A serine at the start of a helix marks this site on the carrier domain of easA, a nonribosomal peptide synthetase from Emericella nidulans. Around it lie exposed hydrophobic side chains and, to one side, an arginine.

Target sequence: EPETLLERQVQQAWADVLRLPPTQIPIEHKSFLSVGGDSITAMHVVSWLRVRGITVAVRDVLESKSVAQLAQTAEVKD

Starting nanobody: QVQLVESGGGLVQAGGSLRLSCAASGSIFDIIFLGWYRQAPGKQRELVAAIIGKGRLEYADSVKGRFTISRDNAKNTVYLQMNSLKPGDTAVYYCNLIDEPGGLVNLYWGQGTQVTVSS

Computed backbone of the complex, before any changes:
């Protein structure tokens, strides 16, 4: 369960990009790669978030160990 | 510009082993991802193993304990050691590299090497 609006947005990004229900994307303990992500879909996550005013790096999508951890790297624009 | 060349594929009996190599050449600055993908006929390409950032390893569940990804920085080469091969491992295997000099993302693919595992 997401604890913040930003965690919810990151969860939804992974879900939409991977074509999975959000209920299958845990907030903790699973990296993007471990839930079926890859280098290509990582770039799609970056784009999905950017159009919604949320900036993360491709490096951080790949390196983060969970939705929660990736959310901590994000920069939110006005 | 970066070029990736895979080698080491071939025909092998089930239970056997192969070692794939991916030699990288060209201007490489800040590698953030090195991975092996595979694609079987009629299926989508899937990530098999990756080295992320400074060395964290990730494997697909279907290959854990059987495959090992590694790199030799002196030779600019990444390897995939494949043990206990099964017919379901039959696919074209592709090397993938992401280089991020100064925040600009460059993604490269090799041309692929065929692995065929006979029963």
């Amino acid at each position: 369960e997401p604890e913040t609006l930003l965690e919810r947005q990151v969860q939804q990004a992974w879900a939409d990009v991977l074509r999975l229900p959000p209920t299958q994307i845990p907030i903790e303990h699973k990296s993007f790669l471990s839930v079926g992500g890859d280098s290509i879909t990582a770039m799609h996550v970056v784009s999905w978030l950017r159009v919604r005013g949320i900036t993360v790096a491709v490096r951080d999508v790949l390196e983060s160990k969970s939705v929660a951890q990736l959310a901590q790297t994000a920069e939110v624009k006005d | 510009q970066v070029q990736l060349v895979e080698s080491g594929g071939g025909l092998v009996q089930a239970g056997g082993s192969l070692r794939l190599s991916c030699a990288a050449s060209g201007s490489i600055f800040d590698i953030i991802f090195l991975g092996w993908y595979r694609q079987a006929p009629g299926k989508q390409r899937e990530l098999v193993a990756a080295i992320i950032g400074k060395g964290r390893l990730e494997y697909a569940d279907s290959v854990k304990g059987r495959f090992t990804i590694s790199r030799d920085n002196a030779k600019n080469t990444v390897y995939l050691q494949m043990n206990s091969l099964k017919p379901g491992d039959t696919a074209v295997y592709y090397c993938n590299l992401i280089d991020e000099p100064g925040g600009l993302v460059n993604l490269y693919w090799g041309q692929g090497t065929q692995v065929t595992v006979s029963s």

All structures and binding outcomes described here were computed predictions, not measurements. Numbering is sequential along each chain and follows no antibody scheme.

Initially, binder Y37 and N96 hydrogen-bonded to that serine, target S39, while binder F33 and I98 packed against it. Binder D30 and E100 formed salt bridges with the arginine, target R59. Each mutant was built from and compared with the current lead, at first the starting nanobody.

## Mutant 1: I98F, E100F

Together, I98F and E100F in CDR3 were expected to reduce affinity sharply, and no reliable complex emerged. I98 had rested against target S39, and E100 had paired with target R59. Crowding at the serine or loss of the charge could have been responsible.

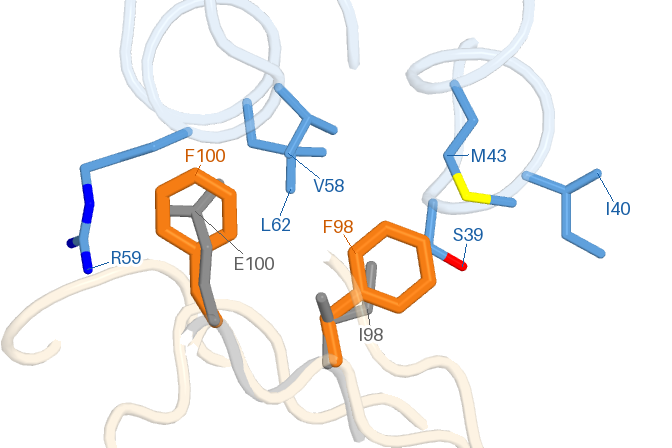
I98F and E100F near target S39, M43 and R59, with old side chains gray, new ones orange and target residues blue. The close-ups each come from a single predicted structure, whose polar contacts are dashed; a bond that most other predictions lack is treated as absent in the text.

## Mutant 2: E58K

The CDR2 charge reversal E58K was expected to reduce affinity. The glutamate had hydrogen-bonded to target S31 and lain against target L33, whereas lysine only grazed target L33 and S34. Binder I52 also lost contact with target E63, suggesting that the loop sat less snugly.

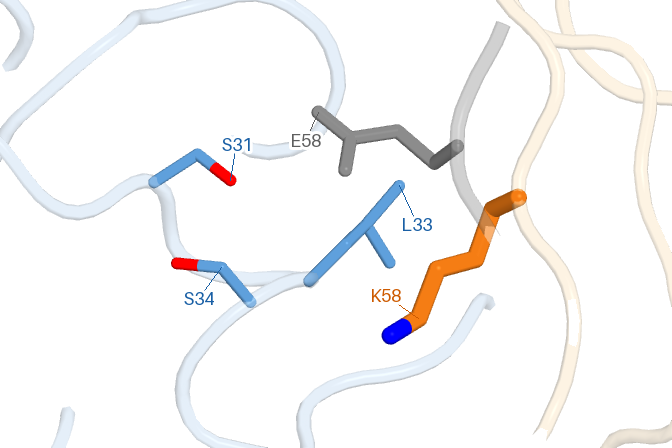
E58K beside target S31, L33 and S34.

## Mutant 3: I32E, E58D

Combining I32E in CDR1 with E58D was expected to reduce affinity greatly. The nanobody could not be placed with confidence. I32 had packed against target R59, so glutamate may have sacrificed useful nonpolar surface, while the shorter aspartate may have fallen short of target S31 and L33.

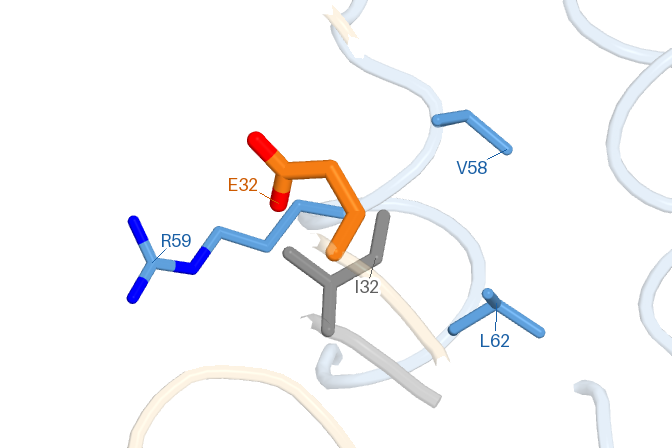
I32E near target V58, R59 and L62.

## Mutant 4: I32D, R56Y

Reduced affinity was expected from I32D with R56Y. D32 touched target V58 and gained a salt bridge to target R59, but binder D30 and E100 lost theirs, as though the acids competed. In CDR2, Y56 gave up the arginine's hydrogen bonds to the backbone of target L62 and E63, and I52 left target L33. New CDR3 contacts with target M43, A57 and V58 apparently did not compensate.

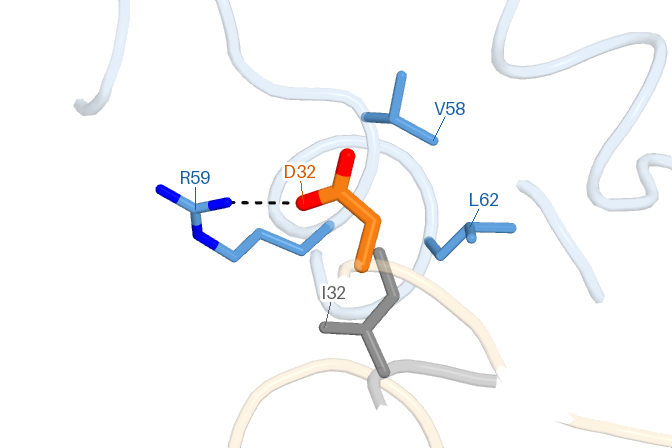
I32D beside target V58, R59 and L62.

## Mutant 5: D30I, F33L

The CDR1 pair D30I and F33L was expected to reduce affinity severely, leaving no trustworthy pose. One substitution removed a charged partner of target R59, and the other removed the ring covering target S39 and L62. Their effects could not be separated.

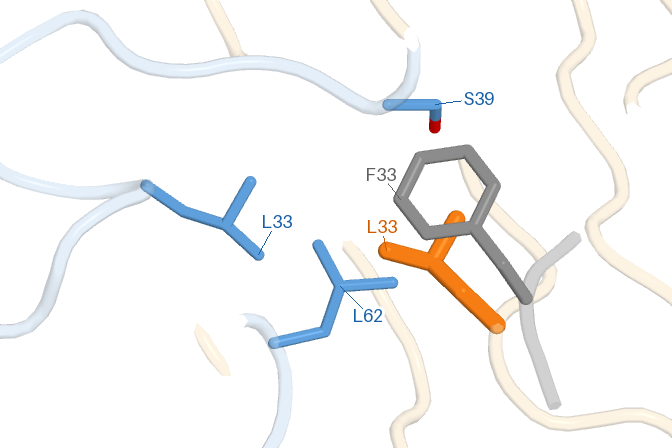
Binder F33L among target L33, S39 and L62.

## Mutant 6: I28L, L107M

I28L with L107M was expected to enhance affinity, and this mutant became the current lead. In CDR3, L107 had met target M43, while the longer, flexible methionine reached target S39 and I40 as well. Binder position 28 made no lasting contact before or after. The wider packing was a plausible explanation, although neither substitution was tested alone.

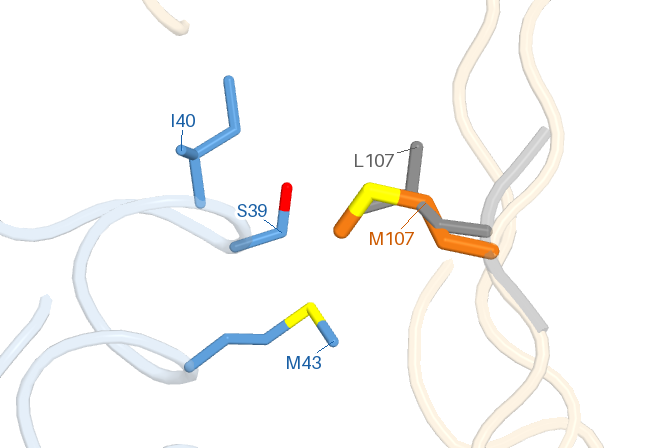
L107M with target S39, I40 and M43.

## Mutant 7: D30N, I98Y

Introducing D30N and I98Y was expected to reduce affinity. The tyrosine hydrogen-bonded to the backbone of target S39 and spread onto target M43 and V58. However, binder M107 lost its contact with that serine, and neutral N30 no longer held target R59. The ring's added contacts seemingly did not repay those losses.

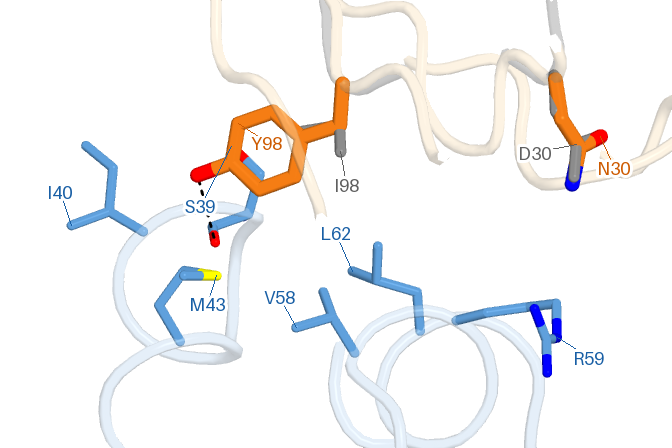
I98Y and D30N with target S39, M43, V58 and R59.

## Mutant 8: R56Q

R56Q was expected to leave affinity about the same and was not kept. In the current lead, the arginine hydrogen-bonded to the backbone of target L62, whereas glutamine merely brushed target E63. That bond was probably worth little, as is common where water can replace a partner.

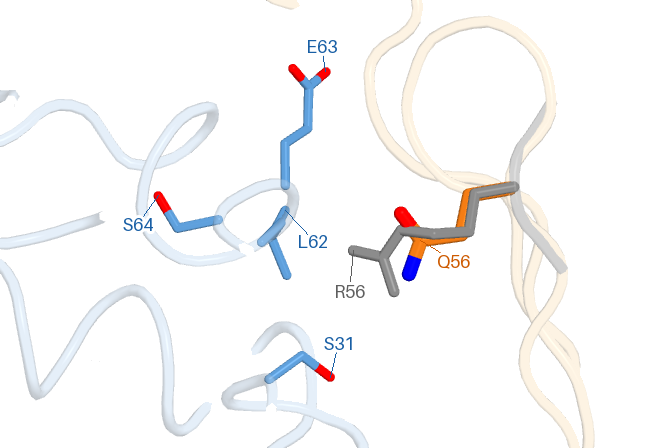
R56Q near target L62, E63 and S64.

## Mutant 9: I98T

On its own, I98T was expected to reduce affinity. Threonine kept only a faint contact with target S39, although binder I32 gained packing against target L62. Threonine is branched like isoleucine but smaller and polar, and its hydroxyl may have been poorly accommodated near target V58 and L62.

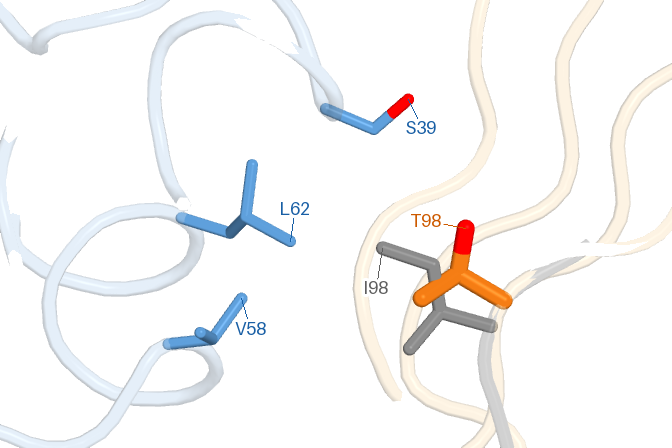
I98T among target S39, V58 and L62.

## Mutant 10: R56H, N96H

With R56H and N96H, affinity was expected to be much reduced, and the binding geometry became uncertain. R56 had bonded to the backbone of target L62, and N96 in CDR3 to target S39. Because binder position 56 had tolerated glutamine, a bulky histidine beside the serine was the likelier, though unproven, cause.

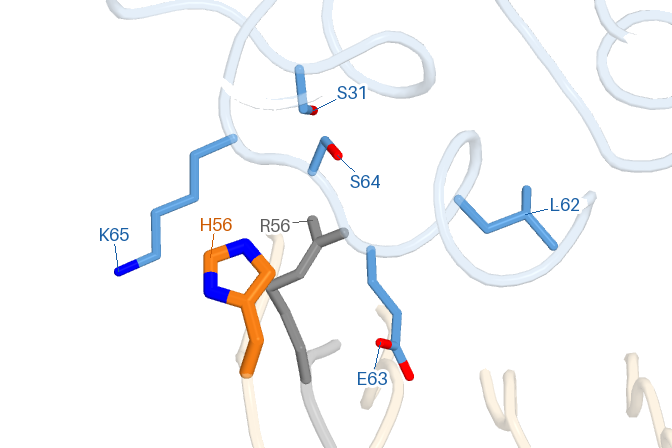
R56H near target L62, E63 and K65.

## Mutant 11: F33T, V105Q

F33T plus V105Q was expected to reduce affinity steeply and gave no dependable complex. F33 had covered target S39 and L62, and V105 in CDR3 had sat against target M43 and V58. Both substitutions put polar groups where nonpolar packing had been, and either might have disrupted it.

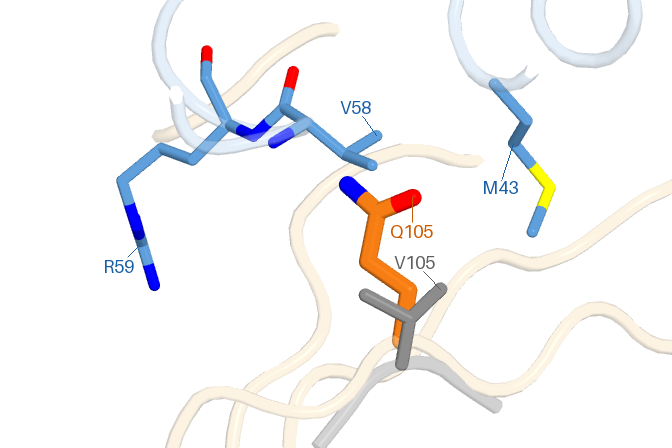
V105Q, laid onto the earlier design's pose, with target M43, V58 and R59.

## Mutant 12: F33L, G53F

Pairing F33L with G53F was expected to reduce affinity drastically, with no convincing placement on the target. The ring over target S39 and L62 was again missing. G53 in CDR2 had only skimmed target E63, but may have left no room for phenylalanine. Every mutant lacking binder F33 had fared badly, though always with a second substitution.

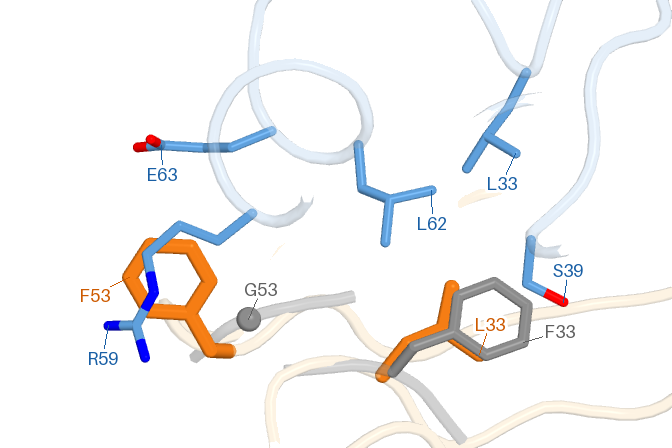
Binder F33L and G53F near target S39, L62 and E63.

## Mutant 13: R56D

Reversing a charge with R56D was expected to make little difference to affinity, so the current lead stood. Aspartate exchanged the backbone hydrogen bond at target L62 for a salt bridge with target K65. As with glutamine, the result suggested a permissive edge position.

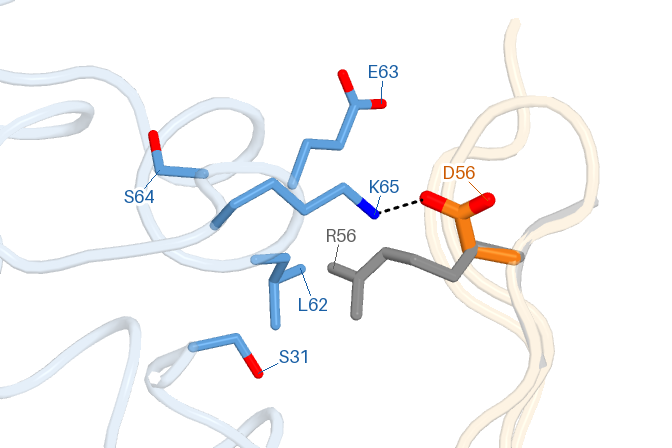
R56D beside target L62, E63 and K65.

## Mutant 14: I98V

I98V was expected to enhance affinity and was carried forward. Valine touched target S39 more lightly than isoleucine had, and binder I32 gained contact with target L62. Threonine had produced the same changes, so contacts alone did not explain the gain. Valine has a methyl in place of that hydroxyl, suggesting a preference for a side chain both small and nonpolar.

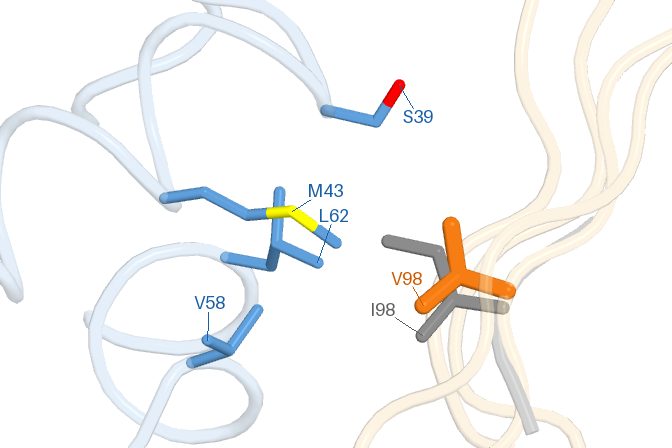
I98V among target S39, M43, V58 and L62.

## Mutant 15: I31V, L34S

I31V and L34S in CDR1 were expected to leave affinity essentially unchanged and were not retained. Neither position engaged the target steadily before or after, which fitted the neutral result.

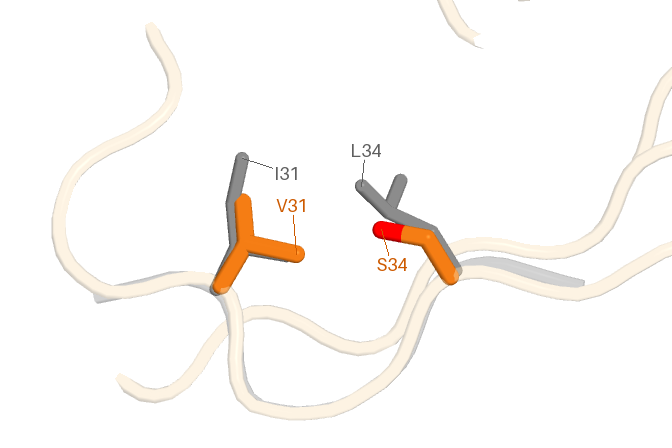
I31V and L34S, with no target residue close enough to draw.

## Mutant 16: E100D, N106S

The CDR3 substitutions E100D and N106S were expected to enhance affinity, and both entered the current lead. Aspartate preserved the salt bridge to target R59 and also packed against it, perhaps because the shorter side chain held the arginine closer. Binder position 106 had no persistent target contact in either form, but an effect on loop shape remained possible.

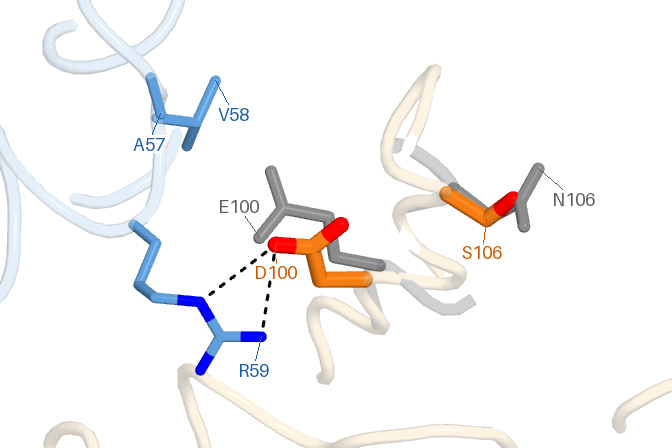
E100D and N106S with target A57, V58 and R59.

## Mutant 17: D30Q, I32W

D30Q with I32W was expected to reduce affinity substantially, and no credible pose was found. Glutamine removed a charge that had paired with target R59. I32 had by then nestled against target V58, R59 and L62, where tryptophan may have been too large.

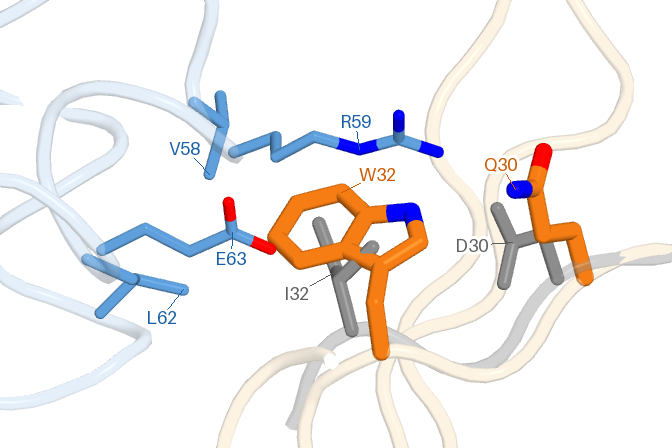
I32W and D30Q near target V58, R59 and L62.

## What the predictions favored

The best design was mutant 16, which carried I28L, I98V, E100D, N106S and L107M and was expected to have greatly enhanced affinity over the starting nanobody.

Final sequence: QVQLVESGGGLVQAGGSLRLSCAASGSLFDIIFLGWYRQAPGKQRELVAAIIGKGRLEYADSVKGRFTISRDNAKNTVYLQMNSLKPGDTAVYYCNLVDDPGGLVSMYWGQGTQVTVSS

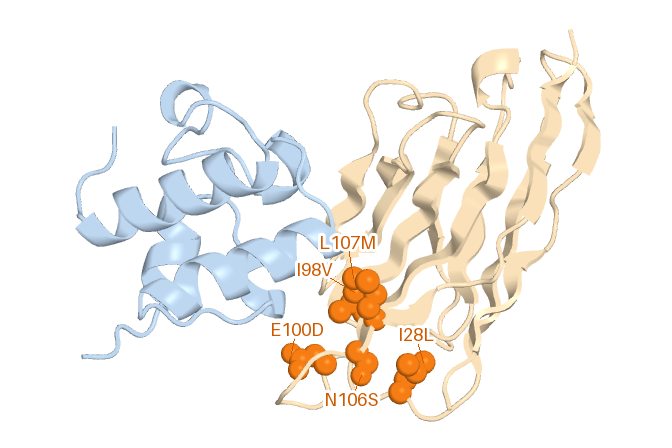
The final complex, with the target pale blue, the binder pale orange and side chains that differ from the start as orange spheres.

The predictions favored hydrogen bonds to target S39 surrounded by nonpolar packing. Binder Y37 and N96 supplied the bonds, with aromatic F33, flexible M107 and a small hydrophobe at position 98 nearby. At target R59, they favored acids at binder positions 30 and 100, both finally aspartate, beside an aliphatic I32.

Binder V105 covered target M43 and V58, and glutamate was preferred to lysine at binder position 58, beside target L33. Binder L47, I52 and W109 packed against target D38, L62 and I40 respectively, although, like Y37, they were never varied. Binder position 56 tolerated positive, neutral and negative side chains.

The changes to avoid in the binder, on these predictions, were aromatic or polar residues at 98, acids or bulk at 32, histidine at 96, glutamine at 105, and loss of F33 or the acids at 30 and 100. Most of those warnings came from paired substitutions, so they applied more firmly to the combinations than to any single position.